# Side-chain swaps in a minibinder against a CYTH domain protein

The target was a CYTH domain-containing protein from a bilaterian animal, possibly one domain of a longer chain. Its binding site spanned strands and loops, with lysines and arginines lying beside hydrophobic patches.

Target sequence: MDLPSRNVEIKAKVRDFESIILKAEEMSGKEPIKLNQKDIFYHSFCRENRLKLRDENGCGTLISYSRPDLEGPKLSKYKKCQVNDPSALSAVLEDALGVKGVVKKQRFLFLVGQTRIHIDQVEGLGNFMELEVGLRDTQSVEEGQVIAQELMSQLGVSETDLLAGAYMDMMQKHSETVSI

Starting 75-residue minibinder: GKSKKEIYDNALDIYDDFMEVFEAYGEGVDVLALAKVLGLSSLSKEELEAFLELFKKNANYPEQYEELKEYVESQ

A model of the two together, with the target as the first chain:
Amino acid sequence: MDLPSRNVEIKAKVRDFESIILKAEEMSGKEPIKLNQKDIFYHSFCRENRLKLRDENGCGTLISYSRPDLEGPKLSKYKKCQVNDPSALSAVLEDALGVKGVVKKQRFLFLVGQTRIHIDQVEGLGNFMELEVGLRDTQSVEEGQVIAQELMSQLGVSETDLLAGAYMDMMQKHSETVSI
Amino acid sequence: GKSKKEIYDNALDIYDDFMEVFEAYGEGVDVLALAKVLGLSSLSKEELEAFLELFKKNANYPEQYEELKEYVESQ
């Protein structure tokens, strides 16, 4: 049985990757967990669904996902299949369907107290970071925002680099995030 | 040539994956760089115009729309 959870999230551009990595290592006291992720997007003959292959550190997942409704509630449904040999599958799918595009990134994950810090180098697109402050049941969103702000300052993240949707409160049960 | 429905469907196919990646990194991503990564250059002028209309109508990012509009008009 799942319990509700709440997070405060900050997303930002990263202007100095070397600097933020060193700061995150100091704050966590540990080496980052490194993930190499490659998402390969394929053309699809099915107008209701799209197809991608995710290769993360050699662990492949083939994902079929629905088109969000443009006029109704925007829901995305997906089906996943684990893939033993993602390189071989990718070659087959490229021949059969053609590749729409590829997004490659290296993600550096740090844990600092109750916060997950993701620093992503996305090939061709730039460097980005995300803070996810997991709120304890006794903590308000405002308390989480204070935690996020303090960590942002320690990481050297400027408010001018913040991206839309910063300071989001998220609930697993589709909570009403802002009003009530 | 392609039908209006085919033009729209081709644009929508690219648009959906473009927006999945774009929203993961928000307005911090250079939309022209993303266009290269997801192969918008493979679309015809008419398909690009349909893509642009989808972005204008559904994405609500006016600055990025203007950048994409200039790109499409230059094609």

Nothing was measured at the bench; all structures and effects on binding were computed.

In the starting model, the binder's first helix set Asp9, Asp13, Asp16, Asp17 and Glu20 against a basic surface formed by target Arg47, Arg50, Lys52, Arg67 and Lys100. Binder Val21, Tyr25, Val29, Leu34, Val37 and Leu38 covered a patch including target Phe41, Val103, Val122, Leu125 and Phe128. Each mutant was made from, and compared with, the incumbent, meaning the best design up to that point.

## D9N, N10F and D16E

Together, D9N, N10F and D16E in helix 1 were predicted to be damaging. The longer Glu16 formed salt bridges with target Arg50 and Arg67, and Phe10 met target His43, but neutral Asn9 gave up the salt bridge to target Arg47. The added contacts did not explain the setback, and the starting design stayed.

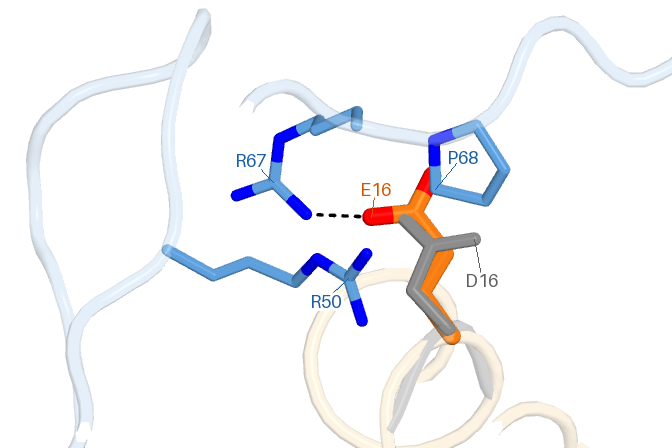
The D16E swap beside target Arg50, Arg67 and Pro68, with the old side chain gray, the new one orange and target residues blue. These views use one predicted model apiece and draw its polar contacts as dashes; only those that persist from model to model count as bonds in the text.

## L12D, V21L and Y25L

The mutant combining L12D, V21L and Y25L was expected to be a much weaker binder. It could not be placed reliably on the target. Previously, Leu12 had rested on target Arg67 and Leu70, Val21 on target Phe41 and Val103, and Tyr25 on target Val122 and Phe128. Disturbing so much of helix 1's packing was a plausible cause, though no single swap could be blamed.

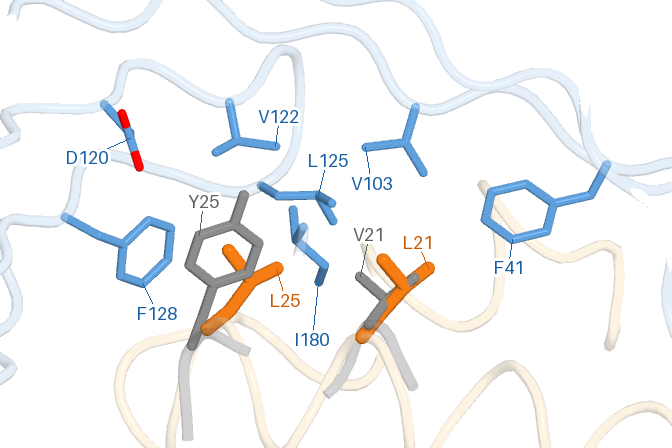
Y25L and V21L near target Phe41, Val103, Val122 and Phe128.

## D9I, D16T and E20G

Swapping three helix 1 acids through D9I, D16T and E20G was predicted to be damaging. Ile9 only grazed target Arg47, Thr16 traded target Arg50 and Arg67 for Pro68, and Gly20 lost the salt bridges to target Arg50 and Lys52. The helix probably became a poorer electrostatic match for this basic surface.

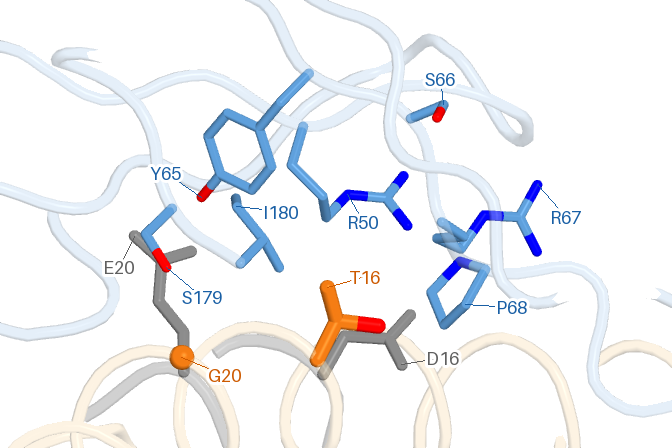
D16T and E20G with target Arg50, Tyr65, Arg67 and Pro68.

## D9E, L12E and D17Q

A far weaker binder was expected from D9E, L12E and D17Q, and no dependable complex emerged. In the incumbent, Asp17 paired with target Arg50 and Lys100 and hydrogen-bonded to target Tyr65. Neutral glutamine cannot form those salt bridges, but replacing hydrophobic Leu12 or lengthening Asp9 may also have contributed.

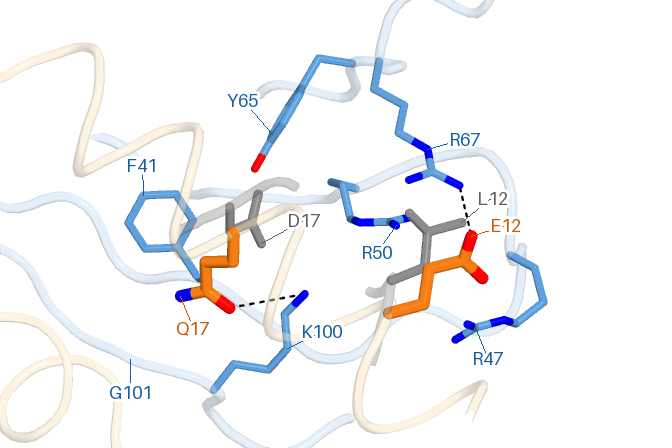
D17Q and L12E among target Phe41, Arg50, Tyr65, Arg67 and Lys100.

## V37M

The helix 2 swap V37M was predicted to be tolerated, with binding about unchanged. Valine had touched target Leu125, and methionine also reached target Val103 and Gly124. The cost of ordering a flexible side chain may have offset the extra packing. Val37 was retained.

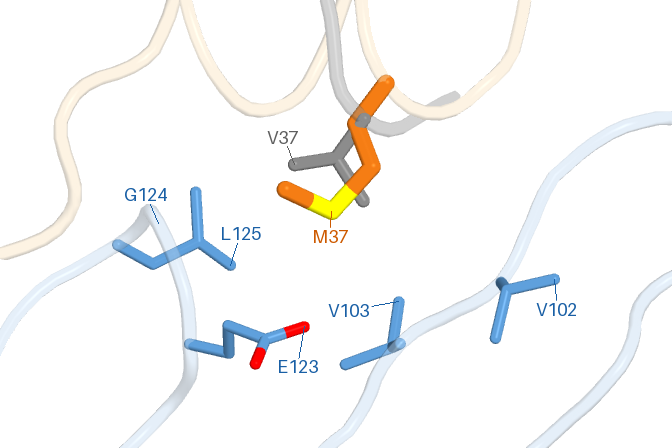
V37M beside target Val103, Gly124 and Leu125.

## I14F

I14F, in helix 1, was predicted to be advantageous. Isoleucine had leaned on target Lys100, which the phenylalanine only brushed, so direct contact did not explain the gain. Nearby, binder Asp13 switched its salt bridge from target Lys100 to Arg47 and met Arg50, while binder Glu20 reached target Phe41. The ring may have helped by reseating the helix. This mutant became the incumbent.

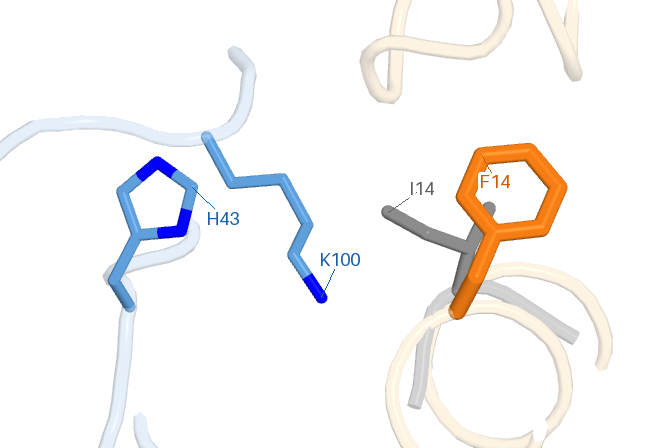
I14F next to target His43 and Lys100.

## G28S

With G28S, in the loop after helix 1, the design was expected to be a weaker binder. Serine settled against target Phe128 and Leu163, which glycine had scarcely reached, so lost contact was not the apparent cause. Glycine allows backbone angles that other residues resist, and the loop may have needed that freedom.

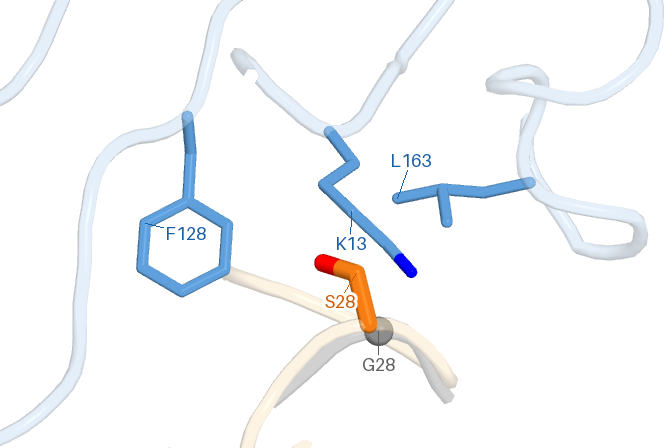
G28S facing target Lys13, Phe128 and Leu163.

## E20D

Shortening a helix 1 acid through E20D was predicted to be damaging. Glu20 had lain against target Phe41, Lys52, Tyr65 and Tyr78, hydrogen-bonding to the last. Aspartate kept the salt bridge to target Lys52 but lost the other contacts and sat near the like charge of target Asp39. Reach seemed to matter here as well as charge.

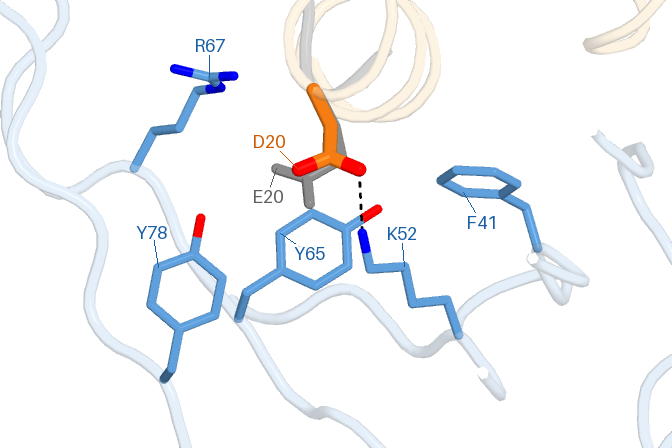
E20D among target Phe41, Lys52, Tyr65 and Tyr78.

## D16N

The D16N mutant was expected to be a weaker binder. Like aspartate, asparagine lay against target Arg50 and Arg67, although a backbone hydrogen bond between binder Asp9 and target Arg47 disappeared. Because the swap preserved shape while removing charge, it suggested that the two neighboring arginines favored an acid.

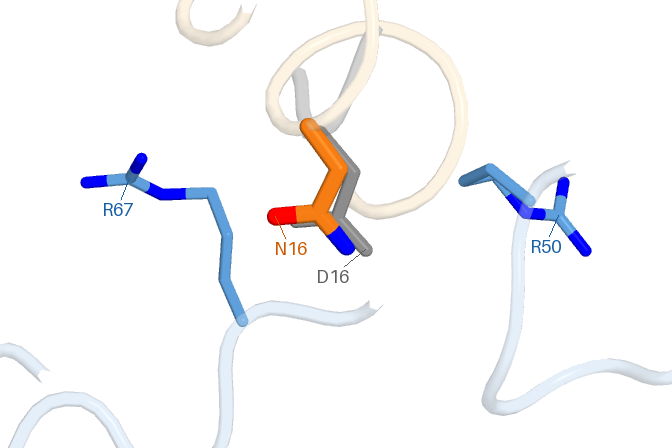
D16N alongside target Arg50 and Arg67.

## L38M

In helix 2, L38M was predicted to be damaging. Both side chains contacted target Phe41, but helix 1 lost several interactions, including the salt bridge from binder Asp17 to target Arg50. The unbranched methionine may have supported the neighboring interface less well than leucine.

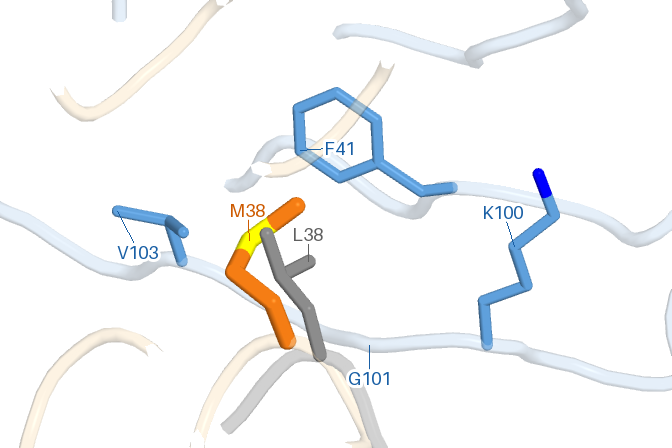
L38M near target Phe41, Lys100, Gly101 and Val103.

## L12K

L12K was predicted to be tolerated, bringing no clear gain or loss. Lysine exchanged leucine's packing against target Leu70 for a hydrogen bond to the backbone of target Arg67, while approaching the positive charge of target Arg50. Salt bridges elsewhere on helix 1 both formed and broke, perhaps cancelling out. The incumbent kept Leu12.

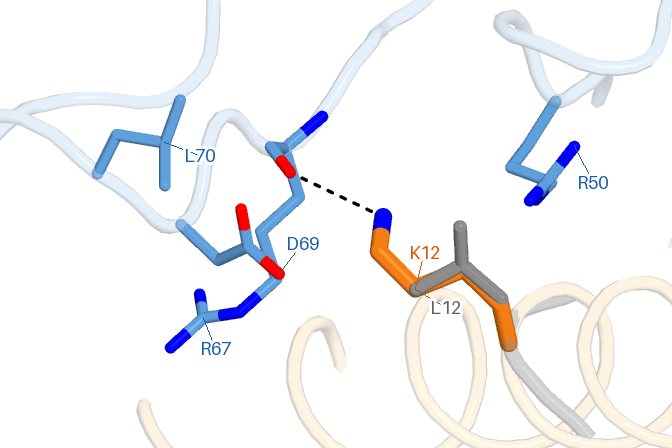
L12K with target Arg50, Arg67 and Leu70.

## L38R

The swap L38R was predicted to be severely damaging. No trustworthy bound arrangement was found. Leucine had covered target Phe41, and arginine would probably have forced a charge into that hydrophobic contact, close to the already positive target Arg50 and Lys100.

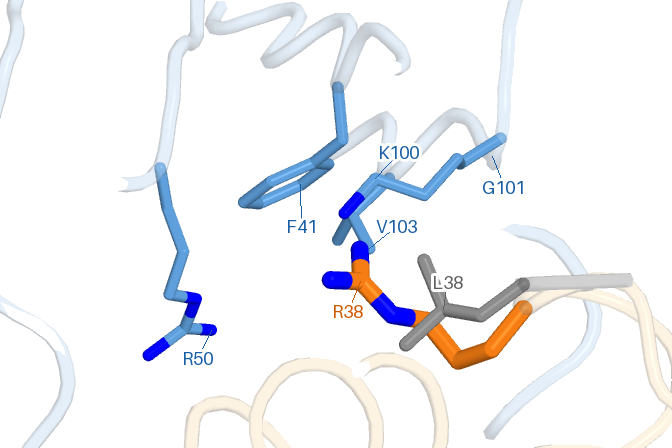
L38R beside target Phe41, Arg50 and Lys100.

## D16E, L38F and N58Y

A stronger binder was expected from D16E, L38F and N58Y, one swap in each helix. Glu16 added a salt bridge to target Arg67 and contact with Pro68. Phe38 retained target Phe41 and extended over Lys100 and Gly101. Tyr58 lost a backbone hydrogen bond with target Lys74 but lay across target Leu70 and Glu71.

All three joined Phe14 in the new incumbent. None could be credited alone, particularly as D16E had earlier appeared in a rejected combination.

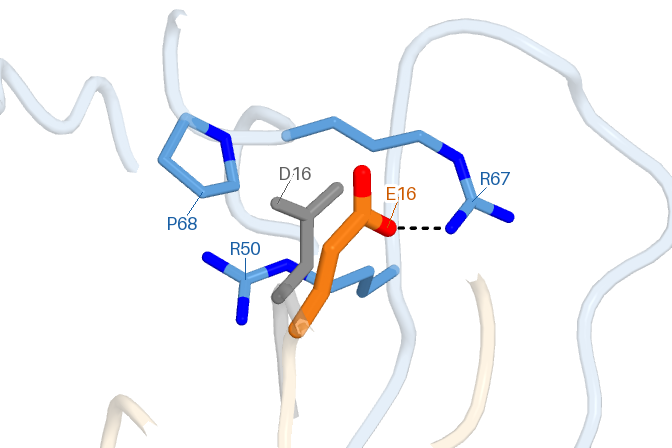
D16E facing target Arg50, Arg67 and Pro68.

## D9F

Introducing a ring into helix 1 through D9F was predicted to be advantageous. By this stage Asp9 had no persistent partner, whereas phenylalanine nestled against target Phe45 and Arg67. Binder Asp13 also gained a hydrogen bond to the backbone of target Ser44, though binder Glu20 lost its salt bridge to target Lys52. Trading an idle charge for aromatic packing probably accounted for the benefit, and Phe9 was carried forward.

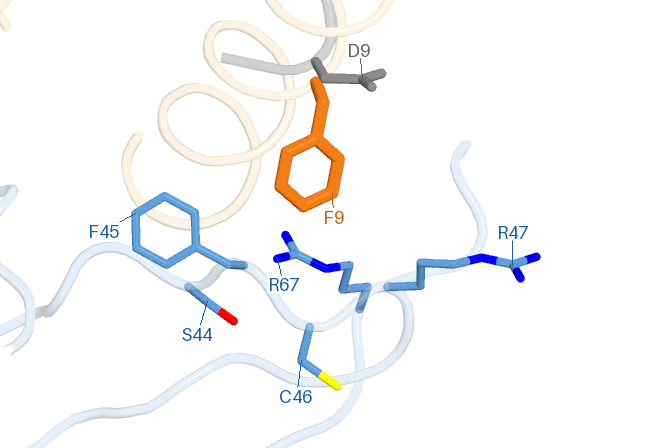
D9F near target Ser44, Phe45, Arg47 and Arg67.

## G28Y

The loop mutant G28Y was expected to be a weaker binder. Where glycine had made only glancing contact, tyrosine pressed against target Lys13, Asp161 and Leu163 and hydrogen-bonded to the backbone of target Thr160. As with serine, more contact accompanied a poorer prediction, consistent with strain in the loop.

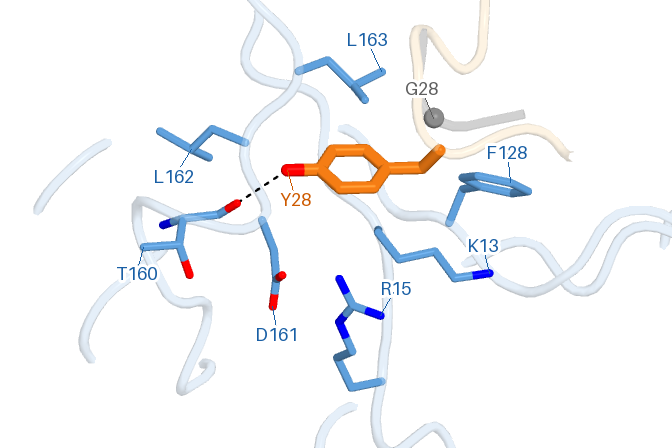
G28Y among target Lys13, Thr160, Asp161 and Leu163.

## E20D, E23D and Y25A

Combining E20D, E23D and Y25A in helix 1 was predicted to be highly damaging, and left the binder's placement uncertain. Glu20 and Glu23 had paired with target Arg50 and Lys74, respectively, while Tyr25 covered target Val122 and Phe128. All three side chains became shorter and may have fallen out of reach. E20D had already fared poorly alone, but the other swaps' shares were unresolved.

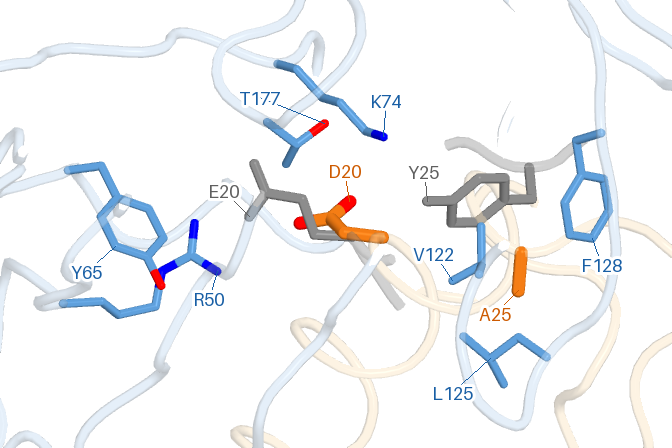
E20D and Y25A laid onto the earlier design's pose, near target Arg50, Tyr65, Val122 and Phe128.

## G28V

G28V was predicted to be damaging. Valine met target Leu163, but the adjacent binder Val29 came away from target Phe128. Small polar, aromatic and branched replacements had now all fared worse than glycine, pointing to a backbone preference in this loop.

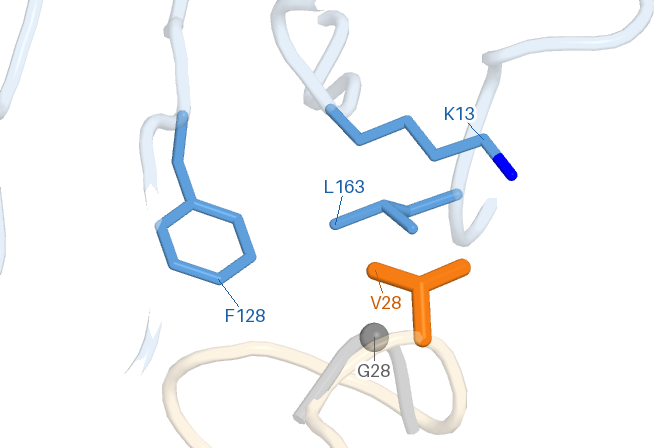
G28V beside target Lys13, Phe128 and Leu163.

## The resulting design and the target's preferences

The best design carried D9F, I14F, D16E, L38F and N58Y. It was expected to be a much stronger binder than the starting design, and its interface was modelled with confidence.

Final sequence: GKSKKEIYFNALDFYEDFMEVFEAYGEGVDVLALAKVFGLSSLSKEELEAFLELFKKYANYPEQYEELKEYVESQ

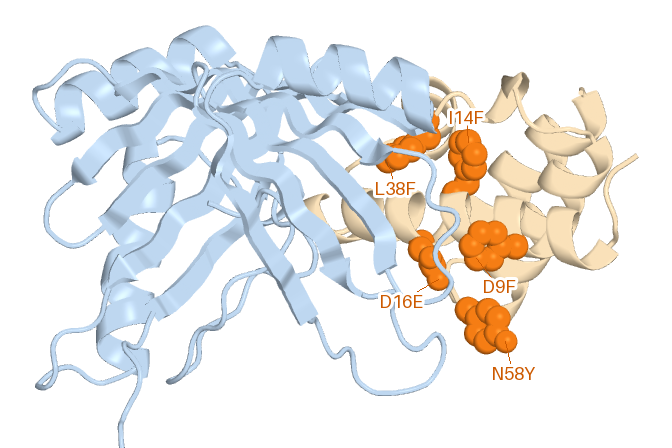
The whole final complex, with the target pale blue, the binder pale orange and side chains that differ from the start as orange spheres.

The predictions favored an acidic face on helix 1, with binder Asp13, Glu16, Asp17, Glu20 and Glu23 pairing with target Arg50, Arg67, Lys74 and Lys100. Single swaps supported a negative charge at binder position 16 and the length of glutamate at position 20. The case for Asp17 rested on its contacts and one combined mutant.

They also favored aromatic and aliphatic packing around those charges. Binder Phe9 and Phe14 each helped individually, and in the final model the former met target Phe45 and Arg67, the latter target His43 and Lys100. Binder Phe38, over target Phe41, and Tyr58, over target Leu70, were supported only as part of a group. Binder Val21, Tyr25, Val29, Leu34 and Val37 covered the hydrophobic patch running from target Phe41 to Phe128. Binder positions 12 and 37 allowed some latitude, accepting lysine and methionine, respectively.

The predictions argued against neutralizing the binder's central acids, shortening Glu20, placing methionine or especially arginine at position 38, and disturbing several packing residues at once. At binder position 28 they favored keeping glycine, even where a larger residue touched more of the target.